A binder to this site on 2,3-diphosphoglycerate-dependent phosphoglycerate mutase from Planctomycetota faced a mixed surface. Its helices presented aromatic and aliphatic side chains that favor burial, interspersed with acidic and basic groups that need water or a polar partner, and its loops offered more of both. A 93-residue minibinder was mutated against this site in successive rounds, each compared with the best design so far, called the parent. All structures and binding outcomes were computed predictions, and none was measured experimentally.

Target sequence: MSRTVTLVRHPPVADSIVGFCYGASDVPLGPEGIAVARELVVILSQRSVTRIVHTGLSRTAVVAEGLAERIGIPTVADFRLRERHFGTWELRRWDDIYAETGEEMMGIIQAPDSWRPPGGETLFEMRDRALAWYHELPADGHSIAIAHGGPIAAILGTLQGVPAAEWVKLIPRPGQIVSIS

Starting binder sequence: MRREIVRRFTADGLEVTVERDGNTYYFDISSDPRELTSDEIEEIISIATEDMRVLKVQLLDGFALAIVELPDGRKVLARVALGPRRRLRMTLR

Predicted starting complex, target first:
């Protein structure tokens, strides 16, 4: 008996917050994102599902709660699947952050084990909590998790043996469904 | 200031118009930049700046950082804003 895991990146956020660092902050879907969420619920409901997980943030919860209502099984939040926490940078414009920090901002890419935004997480800290969730899943059944680009890429990259520098290529598109056998 | 159209091209079915104002490049793309992969963004930038090479791109929500190699061999940090609705903006630093 084996388990199936499906990871879904939340749909597009509201246009008004594009260009902001929002990380683990709770920001809403836009009208386009809401439409995608409804489509995802229909698509995902056609599968045999035993567990539905979201991150406690509204942009993931909308999909998970819609699915749970449609197929009649509960959903639970697991905060370990949230996007990377960017600390004091959250809810600021990326342009403003870049203007203040300059080349130090490349630590996001160049020092995944040690560099963090003030009050935030390193890339590896985010990876580690996402993997903890993945490895704690039951040995059977089908878990669907609605989550974020960073944690999904970190899980996929780690399982595939891809160096962290290349995880950016594994980030799914908003609303994309990714299955792990 | 003085924006000048420097490129118009098609890459993998995407129509791209590029304007430049000093060290800033503005891309009008037929698709929302938020839906592009890092590889697609890298290709668009590389075509638009034929005399430069994009070495690495890191995607963030609505933002990217890139290391770009200039024709003289220098490597510079580029700020790439992934704007809403068909806009991508790159600034060399």

## Round 1: L60A and I67V

Binder Leu60, on strand 4, lay against the target's Trp94 and Ile108, while Ile67, on strand 5, only grazed target Gln110. With both shortened, predicted affinity fell sharply, and the parent was kept. The variant could not be placed reliably. Lost hydrophobic burial at position 60 was a plausible cause, although the mutations were not separated.

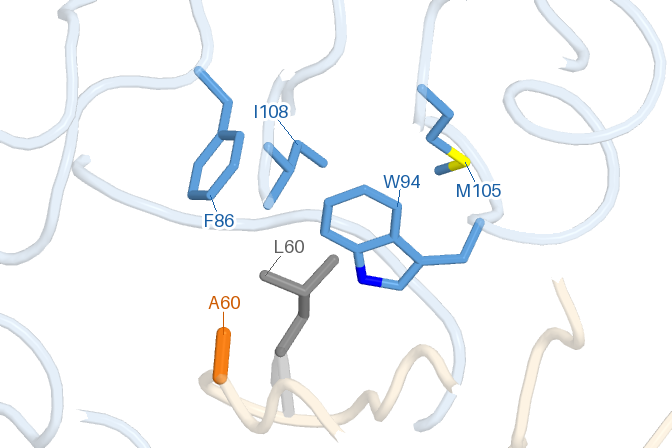
L60A near target Phe86, Trp94, Met105 and Ile108, with the old side chain in gray, the new one in orange and target residues in blue. Each close-up shows one of several predicted models, with close polar atoms joined by dashes; only those that persist from model to model count as bonds in the text.

## Round 2: R85H

Arg85, in a binder loop, formed a salt bridge with target Asp15. The histidine variant ranked about level with the parent and was not adopted. His85 made no persistent target contact, suggesting that the salt bridge had contributed little.

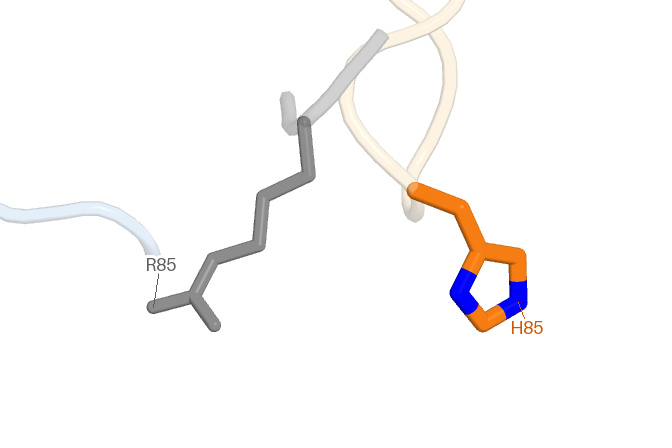
R85H, with the old binder overlaid on the new pose and no target residue near enough to draw.

## Round 3: D61E

Binder loop residue Asp61 paired with the target's Arg9, touched Tyr22, sat near the like-charged Glu83 and hydrogen-bonded through its backbone to Trp94. Lengthening it left predicted affinity essentially unchanged, so the parent stayed. Glu61 gave up the Arg9 and Trp94 bonds but hydrogen-bonded to Tyr22. The site apparently accommodated either acid.

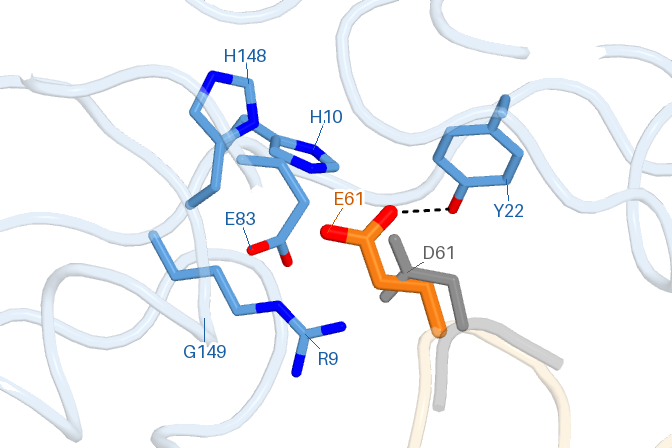
D61E among target Arg9, His10, Tyr22, Glu83 and His148.

## Round 4: A78T and R93V

Binder Ala78, on strand 6, brushed target Tyr98. Binder loop residue Arg93 rested against Tyr98 and Gly102 and hydrogen-bonded to the Tyr98 backbone. The double mutant ranked lower and was dropped. No dependable pose emerged. Valine lacks arginine's reach and side-chain donors, but the threonine could also have been responsible.

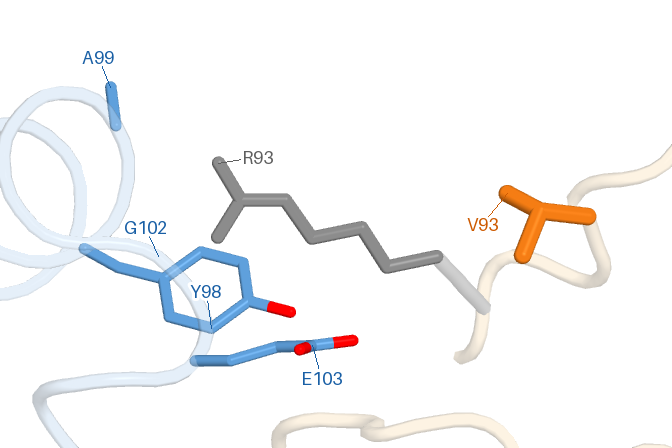
R93V near target Tyr98, Gly102 and Glu103, with the variant overlaid on the earlier design's pose.

## Round 5: Q58E and F63A

On binder strand 4, Gln58 contacted the target's Ile108 and Ile109; on strand 5, Phe63 contacted its Trp94 and Met105. Predicted affinity rose greatly, and this variant became the parent.

Glu58 lay against target Ile109 and Val168, and Ala63 retained contact with Trp94. Binder Leu59 now reached target Ile171, and binder Leu77 reached Met105. Binder Asp61 traded its Arg9 salt bridge for a hydrogen bond to the target's Gly23 backbone. Removing the bulky ring may have let the sheet settle against the target helices, but neither mutation was tested alone.

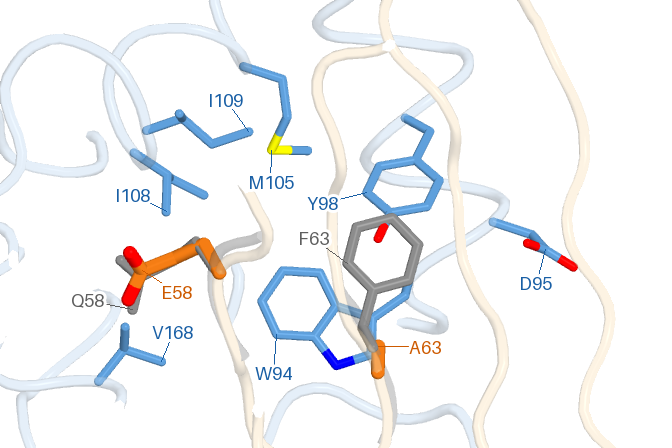
Q58E and F63A against target Trp94, Met105, Ile108, Ile109 and Val168.

## Round 6: L60A and L65M

Binder Leu60 still touched target Trp94 and Ile108, while Leu65, on strand 5, covered the target's Met105, Ile108 and Ile109. The variant ranked far below the parent and was discarded. As in round 1, its placement was uncertain. L60A was common to both rounds, pointing to a need for leucine's bulk, although the more flexible methionine may have contributed.

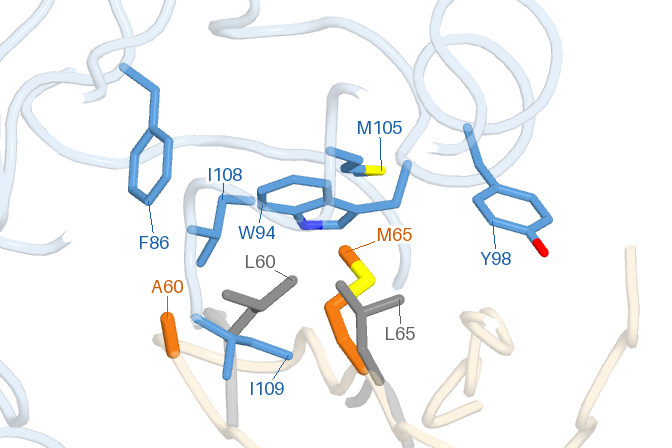
L65M and L60A beside target Trp94, Met105, Ile108 and Ile109.

## Round 7: E40K and R79W

Glu40, on binder helix 1, formed a salt bridge with target Arg173, and Arg79, on strand 6, lay along target Tyr98. Together the mutations lowered predicted affinity, and neither was kept.

Trp79 contacted the target's Trp94, Tyr98 and Met105 and hydrogen-bonded to Asp95. Lys40 found no stable partner, and hydrogen bonds to target Ala165, Val168 and Arg173 disappeared. Reversing the charge opposite Arg173 may have outweighed any benefit from the tryptophan.

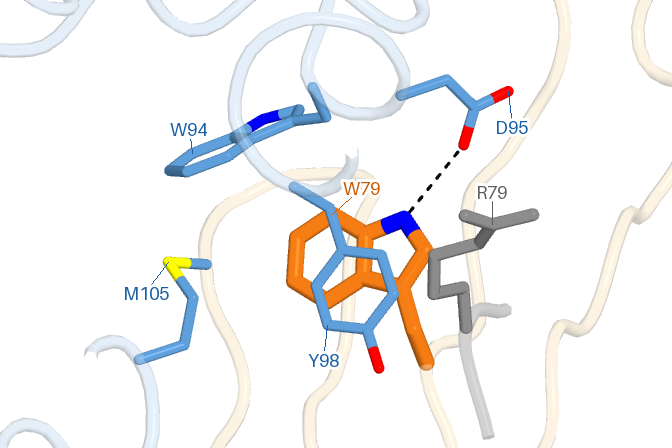
R79W with target Trp94, Asp95, Tyr98 and Met105.

## Round 8: K56L

Binder Lys56, on strand 4, rested against target Ile109 and hydrogen-bonded to the backbone of target Ala165. Leucine brought a steep fall in predicted affinity, leaving the parent in place. Leu56 only skimmed target Val168, and binder Glu58 and Leu59 both lost contact with that residue. Lysine probably suited the position by combining a nonpolar stem with a hydrogen-bonding tip.

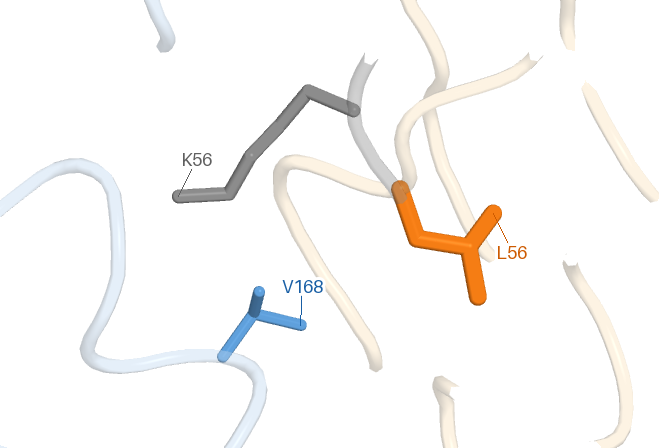
K56L near target Val168, with the old binder overlaid on the new pose.

## Round 9: V57H

Val57, also on binder strand 4, made only marginal contact with target Val168. The histidine variant ranked much lower and was rejected. It had no reliable pose, and so slight an original contact did not explain the result. A larger, polar ring may have disturbed the binder's own packing.

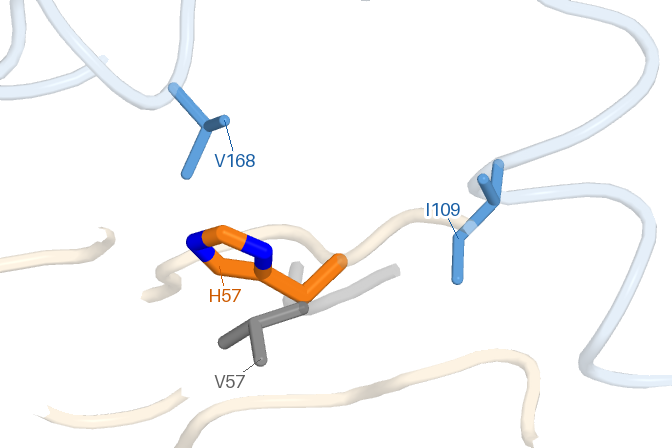
V57H near target Ile109 and Val168.

## Round 10: L60N and D61L

Binder Leu60 contacted target Trp94 and Ile108. Its neighbor Asp61 touched the target's Tyr22, lay near Glu83 and hydrogen-bonded with Gly23 and Trp94. Predicted affinity dropped heavily, and the parent was retained. The complex could not be modelled with confidence. The mutations put an amide against a hydrophobic patch and a hydrocarbon in a polar site, and either mismatch could have sufficed.

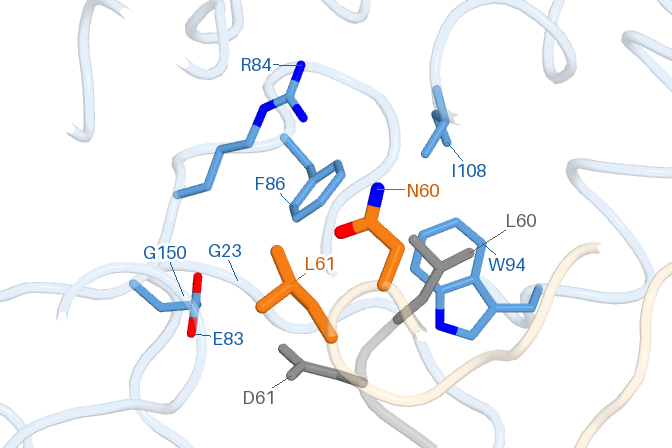
D61L and L60N among target Gly23, Glu83, Phe86, Trp94 and Ile108.

## Round 11: K56S and R93H

Binder Lys56 engaged target Ile109 and Ala165, while Arg93 now touched only target Gly102. This pair ranked far lower and was not carried forward. Ser56 had just a glancing contact with Ile109, as did His93 with target Tyr98. As in round 8, replacing the lysine removed the Ala165 hydrogen bond, consistent with a need for a long donor, though R93H may have shared the cost.

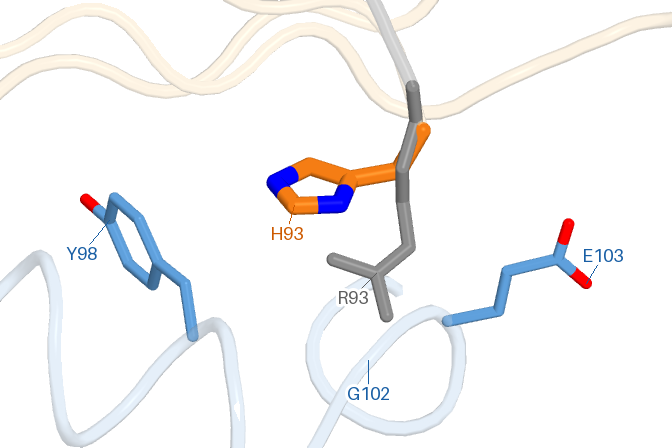
R93H beside target Tyr98, Gly102 and Glu103.

## Round 12: L59V

Leu59, on binder strand 4, spanned target Val168 and Ile171. Shortening it caused a large fall in predicted affinity, so the leucine stayed. Val59 touched Val168 but no longer Ile171, and binder Arg34 and Arg85 lost their salt bridges to target Asp15. Leucine's extra reach probably helped hold the binder in register.

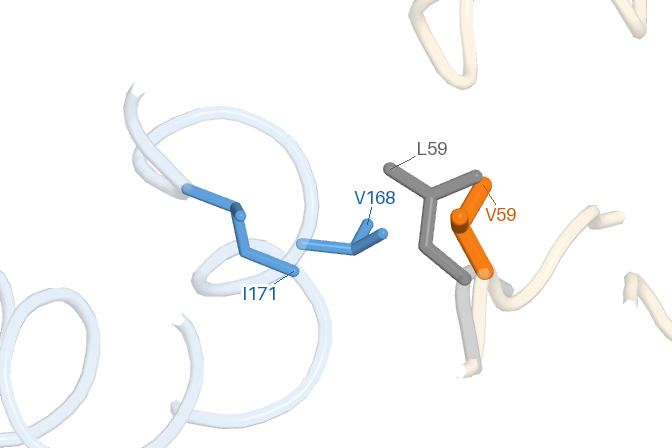
L59V with target Val168 and Ile171.

## Round 13: E35S

Glu35, in a binder loop, hydrogen-bonded to target Arg173 through its backbone. The serine variant ranked higher and became the parent.

Ser35 preserved that bond. Farther away, binder Asp61 lost its Gly23 bond but regained the Arg9 salt bridge and hydrogen-bonded to target His10 and Tyr22. Binder Leu59 and Leu60 lost contact with Val168 and Ile108, respectively. Removing an acid that had no steady partner may have allowed a shift favoring the polar network around Asp61.

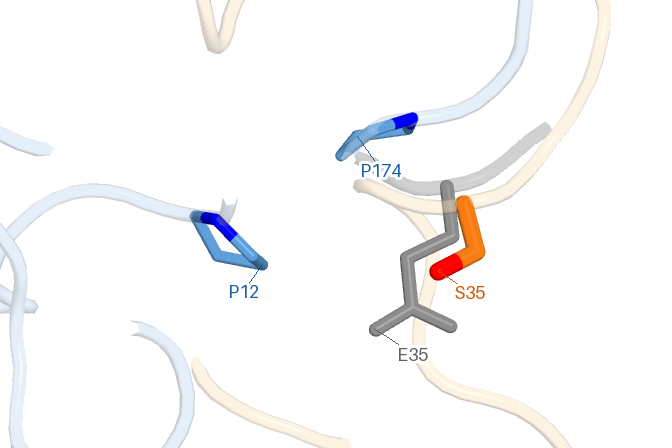
E35S near target Pro12 and Pro174.

## Round 14: G83Q

Binder Gly83, on strand 6, lay at the fringe of target Val18. Predicted affinity fell with glutamine, and the parent was unchanged. Gln83 made no closer contact, while binder Asp61 lost its hydrogen bonds to target His10 and Tyr22. The added side chain may have nudged the pose or strained a backbone suited to glycine.

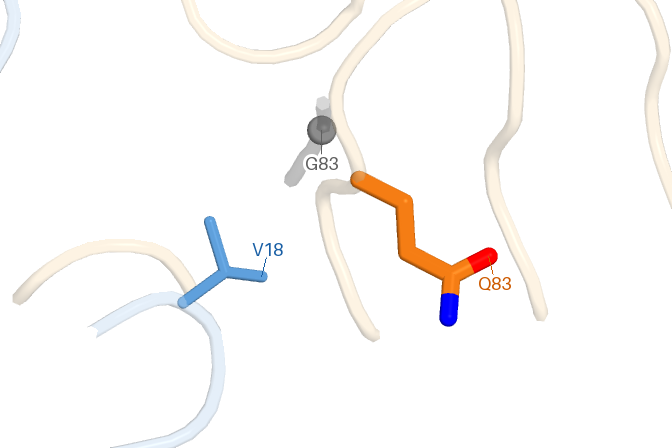
G83Q near target Val18.

## Round 15: L82Y

Binder Leu82, on strand 6, also touched target Val18 only lightly. The tyrosine variant ranked lower and was set aside. Its ring merely grazed the target's Val18 and Gly19. As in round 14, binder Leu59 and Leu60 recovered their Val168 and Ile108 contacts while Asp61 lost its His10 and Tyr22 hydrogen bonds, which appeared to be an unfavorable exchange.

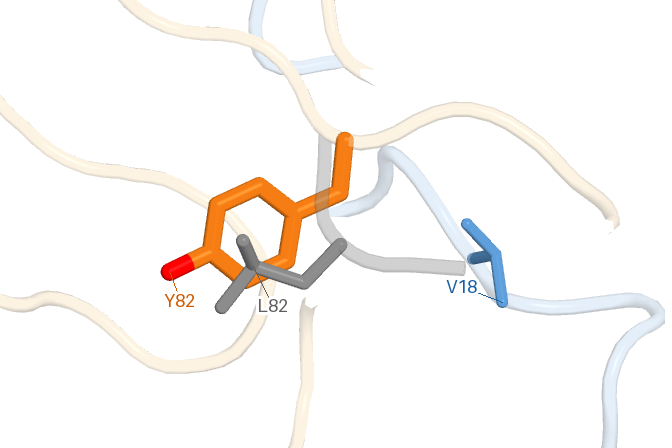
L82Y near target Val18.

## The resulting design

The best design was the round 13 variant, carrying E35S, Q58E and F63A. It ranked far above the starting binder, with a confidently predicted interface.

Final binder sequence: MRREIVRRFTADGLEVTVERDGNTYYFDISSDPRSLTSDEIEEIISIATEDMRVLKVELLDGAALAIVELPDGRKVLARVALGPRRRLRMTLR

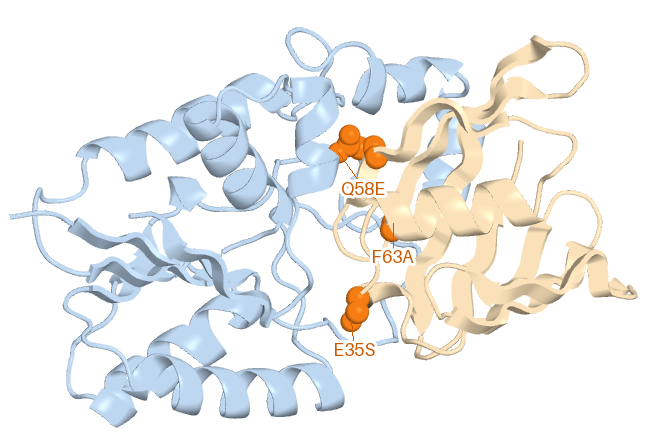
The final complex, with the target in pale blue, the binder in pale orange and side chains that differ from the start as orange spheres.

The predictions favored a hydrophobic binder sheet over the target's Trp94, Tyr98, Met105, Ile108 and Ile109, supplied by Leu60, Leu65 and Leu77, with binder Leu59 long enough to reach target Ile171. Small Ala63 and acidic Glu58 were favored as a pair.

Around this core, the preferred binder had a long donor, Lys56, for the target's Ala165 backbone, and an acid at position 61 facing target Arg9, His10 and Tyr22. It also had Glu40 opposite target Arg173, and a small, neutral residue at position 35.

The predictions disfavored shortening Leu59, replacing Lys56 and adding bulk at binder positions 57, 82 or 83. Replacing Leu60 or reversing the charge at position 40 also appeared costly, although these changes were seen only alongside other mutations.